Side-chain choices in a nanobody against a Lentzea HEAT repeat protein

The target is a HEAT repeat-containing protein from Lentzea, or possibly one domain of it: MHRTEDRIALLRQALRSPDVWQVSAALAYVAEKLEPEHRAALVPDLVELCASPLWASDAREVLERI

The starting binder is a 125-residue nanobody: DVQLVESGGGLVQPGGSLRLSCAASGFTGVPALMGWFRQAPGKEREFIGAITWLSGYTYYAVSEKGRFTISRDNSKNTLYLQMNSLRPEDTAVYYCAAEEPFEDEDGQFSYRFYWGQGTLVTVSS

The two are predicted to dock like this:
Amino acid sequence: MHRTEDRIALLRQALRSPDVWQVSAALAYVAEKLEPEHRAALVPDLVELCASPLWASDAREVLERI
Amino acid sequence: DVQLVESGGGLVQPGGSLRLSCAASGFTGVPALMGWFRQAPGKEREFIGAITWLSGYTYYAVSEKGRFTISRDNSKNTLYLQMNSLRPEDTAVYYCAAEEPFEDEDGQFSYRFYWGQGTLVTVSS
């Protein structure tokens, strides 16, 4: 129903956060816990993170798993 | 149950070095971020740095200025903090911290923090 959309919205919000702990938790969740069929919804946010020196390596790792 | 156990603290003279260890156990999945904090007497807990578990990228607070190095040993689930050129103001209790993503009761994204009990580092002549 809308639970997956709520989860994607929370992950998107966390990926955009200035708090490194929220970004890291969201990246790990997408990589290890989020159902593969839903990961594509976060590709734009993951691509944005590839421009970050801090997150580029983790974001590329997650994108490779899609 | 997640447990974080720090070790390696002690008394050291200014200019000396110490290597702290944090043995981690009990994670049901992969931790997202692990890091080090410290708390000097009468001060707030201060972030030192962290390492991402997914890619191993390290991130440090600006105030450390290259004296501290964070590393990990994936085979032992152990986090390390190498401290060099120690100064009296580095005297503090050093804490290991870990972050684990999980799904809450409603199946939604969330995360938890875990803390060790700390290890005391005293830098004094």

Numbering runs sequentially along each chain, without an antibody scheme. All structures and binding effects here are computed rather than measured.

The site is mostly helical. Target W21 meets the nanobody's framework and its CDR1 and CDR3 loops, while target D58 takes hydrogen bonds from CDR2. CDR3 also covers a largely nonpolar patch formed by target L10, L11, A14, A25, A26 and Y29. Each variant is compared with the baseline, the best design so far.

The first variant, F to N at position 109, is predicted to be very damaging. In the baseline, this CDR3 phenylalanine lies across the nonpolar patch. With asparagine, no reliable pose emerges, plausibly because a small polar amide is a poor partner for leucines and alanines.

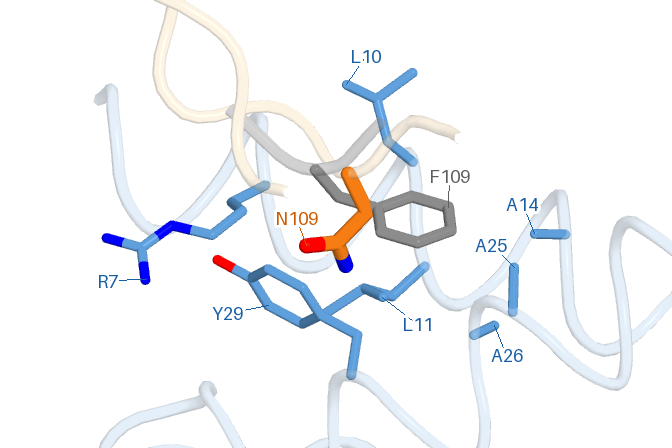
F to N at position 109, overlaid on the baseline pose, with the old side chain gray, the new one orange and target residues including L10, L11 and Y29 blue. The close-ups each come from a single predicted structure, whose polar contacts are dashed; the discussion ignores those that don't recur across predictions.

Combining T to N at position 52 with F to M at position 109 is predicted to be damaging. Binder T52, in CDR2, normally hydrogen bonds to target D58. Asparagine is still polar and methionine still hydrophobic, but the variant's placement is uncertain, and neither replacement can be blamed alone.

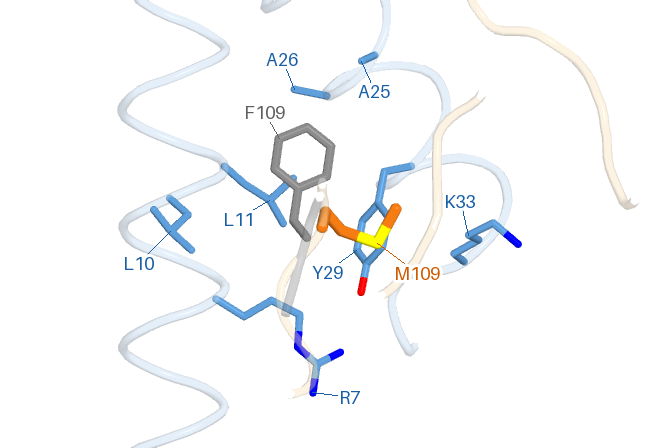
F to M at position 109, overlaid on the baseline pose near target L10, L11 and Y29.

For F to L at position 109, the prediction is damaging. Again the binder has no dependable pose. Leucine keeps the nonpolar character, so the patch may also need the breadth of a flat ring.

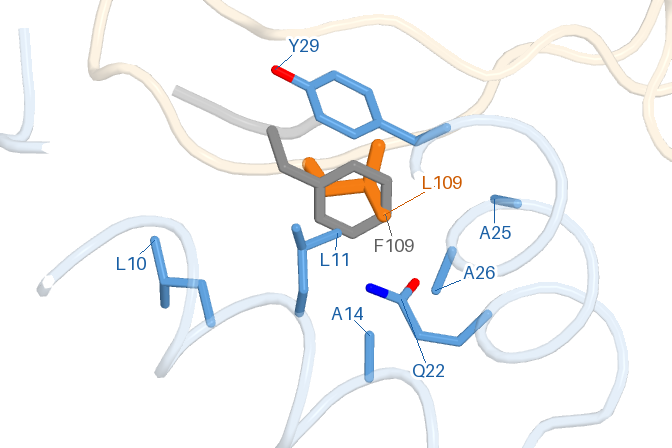
F to L at position 109, with target L10, L11, A14 and Y29.

E to T at position 103 is predicted to be highly advantageous. The CDR3 glutamate rests against target Y29 and hydrogen bonds to it, but lies near the negative charge of target E35. Threonine keeps both interactions with Y29, and relief of that repulsion likely explains the gain. Binder Q108 also shifts its packing from target R7 to L10. This variant becomes the baseline.

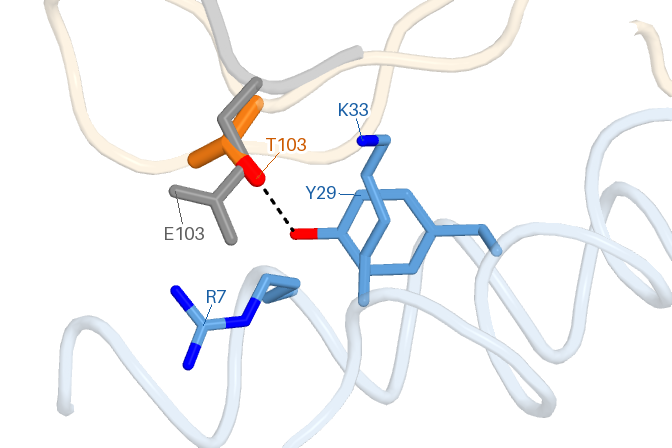
E to T at position 103, with target R7, Y29 and K33.

Together, F to I at position 109 and Y to L at position 111 are predicted to be severely damaging. CDR3 gives up the ring on the nonpolar patch and the ring against target Q22 and A25. Lost aromatic surface may be the cause, though there is no trustworthy pose to inspect.

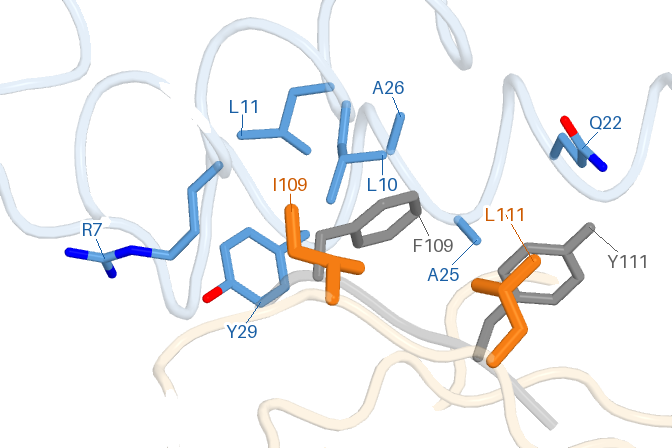
F to I at position 109 and Y to L at position 111, with target L11, Q22, A25 and Y29.

A variant with P to A at position 101 and Y to R at position 111 is predicted to be tolerated. In CDR3, alanine keeps proline's contacts with target A25 and Y29 but releases A28, which binder V30 picks up. Arginine lies against target Q22 and A25 as tyrosine does, so a ring seems optional there. Binder E99 loses its hydrogen bond to target S24. Neither replacement is kept.

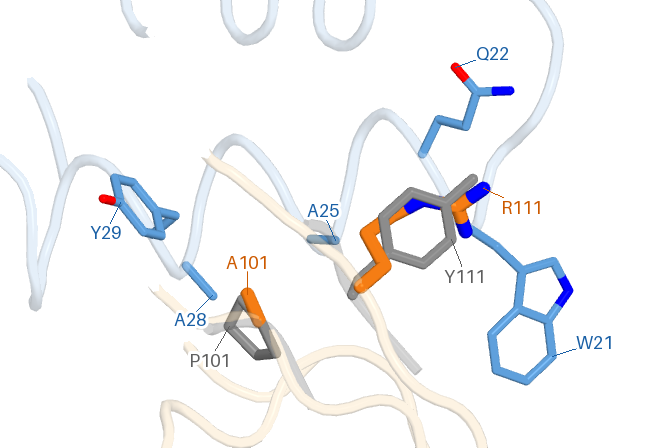
P to A at position 101 and Y to R at position 111, with target Q22, A25, A28 and Y29.

S to R at position 55 is predicted to be neutral. In CDR2, arginine trades serine's side-chain hydrogen bond to target D58 for a salt bridge with target E61, while the backbone bond to D58 survives. Gain and loss may cancel, and the baseline keeps serine.

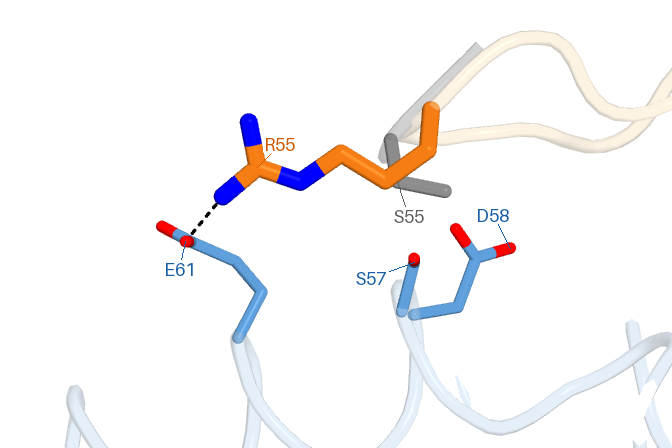
S to R at position 55, with target S57, D58 and E61.

Pairing E to Q at position 99 with Q to D at position 108, both in CDR3, has a damaging predicted effect. Binder Q99 still hydrogen bonds to target S24, and exchanges packing on W21 for a bond to its backbone. The shorter D108 keeps target L10 but loses contact with D6 and the hydrogen bond to R7's backbone. Either replacement could carry the cost.

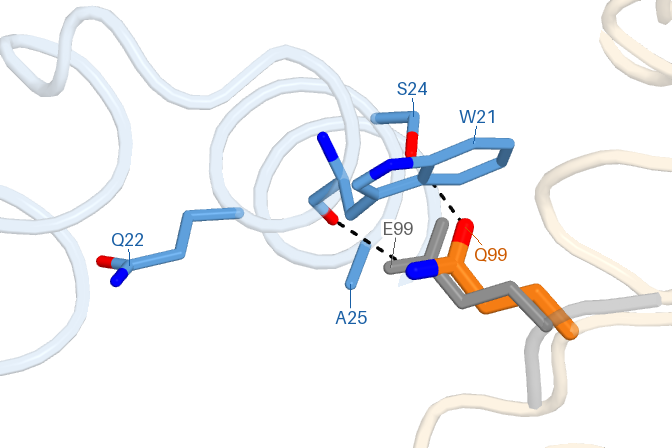
E to Q at position 99, with target W21, S24 and A25.

F to V at position 109 is predicted to do heavy damage. The binder cannot be placed reliably, and valine is probably too short to span the patch from target L10 to Y29.

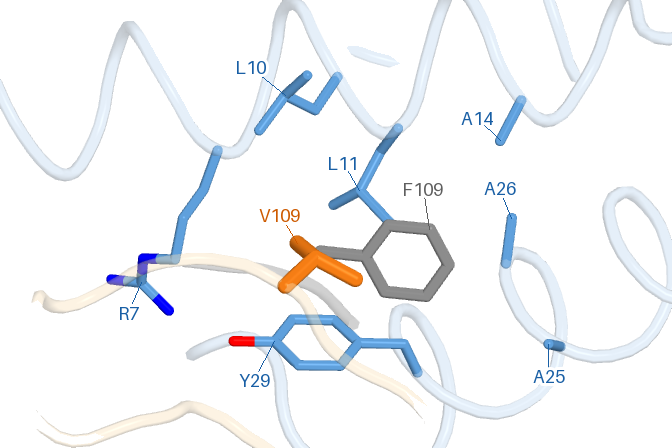
F to V at position 109, with target L10, L11, A14 and Y29.

On its own, F to I at position 109 is predicted to be very damaging. Isoleucine holds target L11, A25, A26 and Y29 but no longer reaches L10 or A14, and binder F37 loses target W21. A new backbone hydrogen bond to target Q22 and new contacts from binder Y111 apparently cannot make up for a partly covered patch.

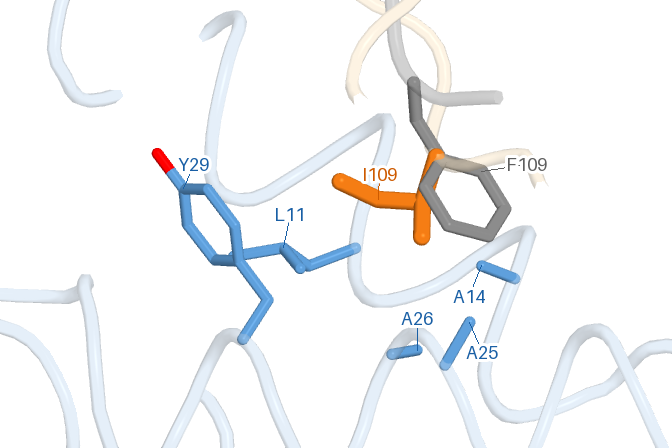
F to I at position 109, with the old binder overlaid on the new pose near target L11, A14 and Y29.

With T to V at position 103, the predicted effect is severely damaging. Valine has nearly threonine's shape but lacks its hydroxyl, and no clear pose results. This suggests that the hydrogen bond to target Y29 matters, and that being uncharged is not enough.

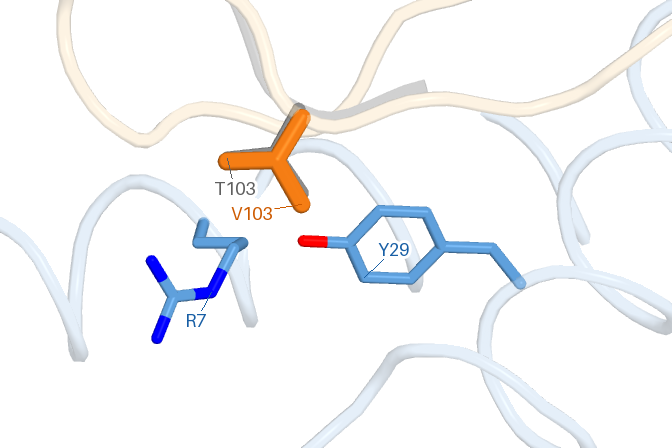
T to V at position 103, with target R7 and Y29.

T to I at position 52 plus F to S at position 113 is predicted to be highly damaging. Isoleucine makes no lasting target contact, and the hold on target D58 loosens further as binder S55 loses its packing and backbone bond there. In CDR3, serine swaps packing against target W21 for a hydrogen bond. The two effects cannot be separated.

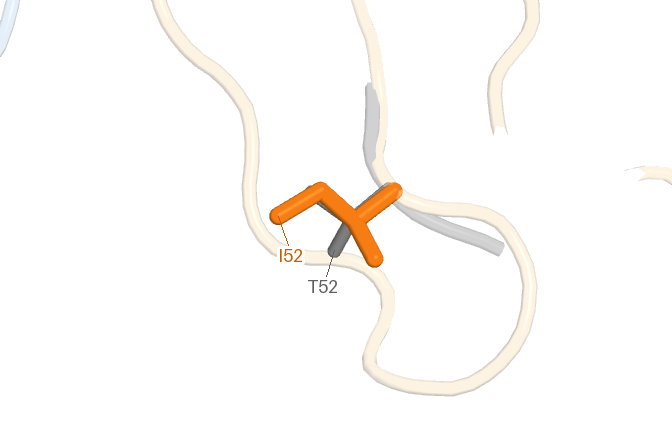
T to I at position 52, with no target residue near enough to be drawn.

D to Q at position 106 with F to I at position 113 is predicted to be advantageous. In CDR3, glutamine only grazes target R3, where aspartate has a backbone hydrogen bond. Isoleucine stays against target W21, and binder A97 now joins it. A closer fit around the tryptophan may be responsible, although neither replacement is isolated. Both enter the baseline.

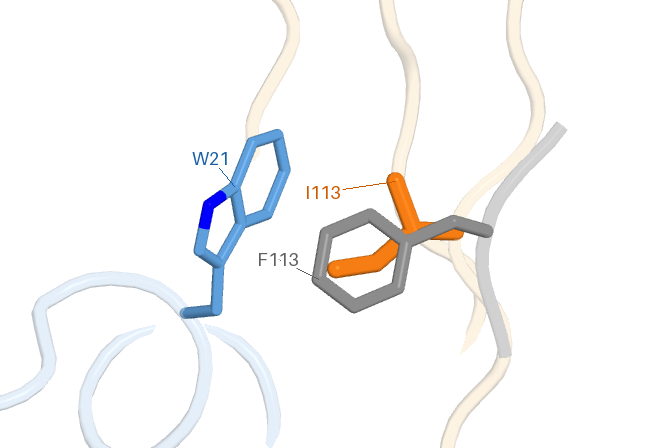
F to I at position 113, with target W21.

The combination of S to A at position 55 and Q to D at position 108 is predicted to be damaging. Alanine loses the side-chain hydrogen bond to target D58. Aspartate loses the bond to target R7's backbone and brings a negative charge close to target D6. Both variants carrying D108 fare worse, which casts suspicion on it without proving the case.

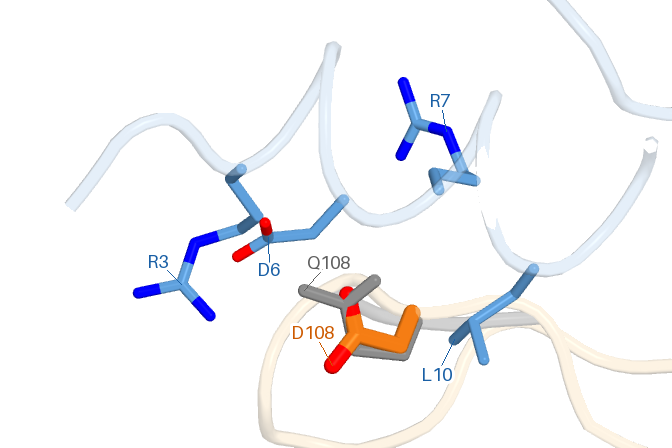
Q to D at position 108, with target D6, R7 and L10.

Taken alone, P to A at position 101 is predicted to be advantageous. Alanine again keeps target A25 and Y29 and releases A28. Binder V30 gains target A28 and K33, and binder L54 gains target L27, so removing proline's ring may let CDR1 and CDR2 settle closer. The earlier neutral result could reflect the accompanying R111 or the different baseline. A101 is carried forward.

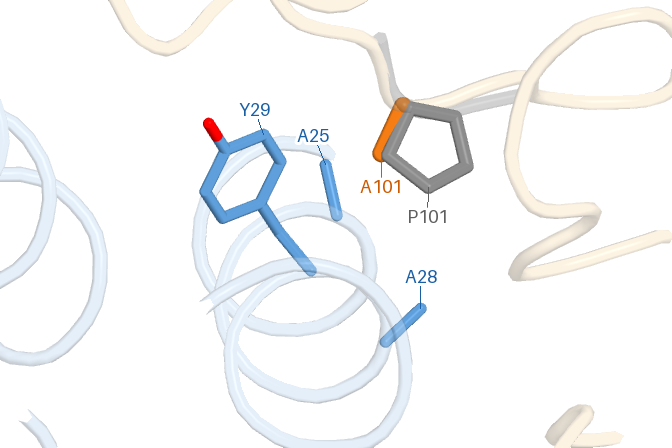
P to A at position 101, with target A25, A28 and Y29.

For L to F at position 33 with A to V at position 101, the prediction is very damaging. The CDR1 phenylalanine adds target V20 and W55 to leucine's packing partners, W21 and S24, but the backbone hydrogen bond to S24 disappears. Valine reaches target A28, while binder V30 and L54 lose target A28 and L27, respectively. The added bulk may crowd the interface.

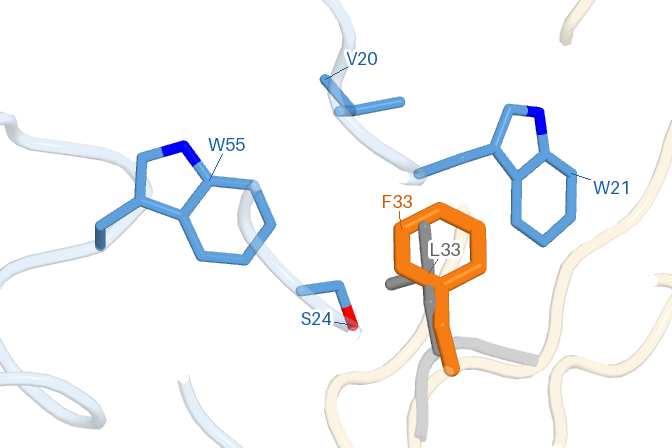
L to F at position 33, with target V20, W21, S24 and W55.

F to Y at position 102 with Q to D at position 106 is predicted to be tolerated. Either ring at CDR3 position 102 merely brushes target Y29, and D106 restores the backbone bond to target R3 without evident benefit. This hints that I113 matters more than Q106 in their shared gain. The baseline stands.

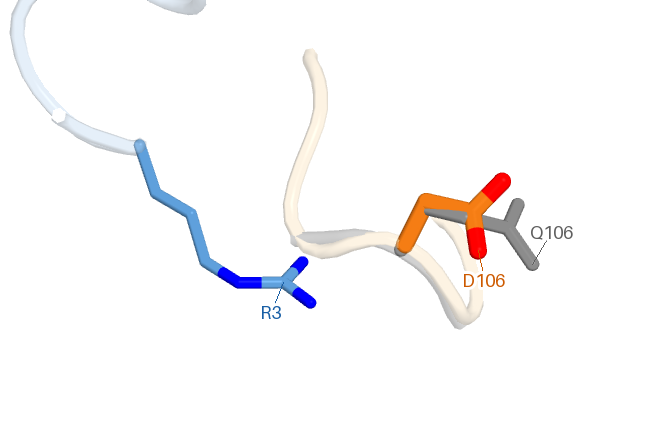
Q to D at position 106, with target R3.

The best design overall carries A101, T103, Q106 and I113, and is predicted to bind far better than the start: DVQLVESGGGLVQPGGSLRLSCAASGFTGVPALMGWFRQAPGKEREFIGAITWLSGYTYYAVSEKGRFTISRDNSKNTLYLQMNSLRPEDTAVYYCAAEEAFTDEQGQFSYRIYWGQGTLVTVSS

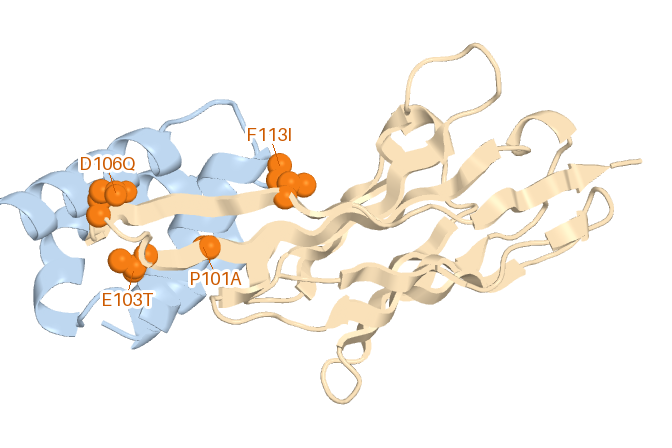
The final complex, with the target pale blue, the binder pale orange and side chains that differ from the start as orange spheres.

The predictions favor a binder with phenylalanine at position 109 to cover the target's nonpolar patch, and a small, uncharged hydrogen-bonding residue, threonine, at 103 to meet target Y29. They favor alanine at 101, nonpolar packing around target W21 from binder L33, F37 and I113, and hydrogen bonds from binder T52 and S55 to target D58 and from Q108 to target R7's backbone. Binder positions 55, 102, 106 and 111 appear to allow some variety. The predictions argue against smaller or non-aromatic residues at 109 and against glutamate or valine at 103. Less certainly, since the evidence comes from paired replacements, they also disfavor aspartate at 108, losing threonine at 52, serine at 113, and extra bulk at 33 and 101.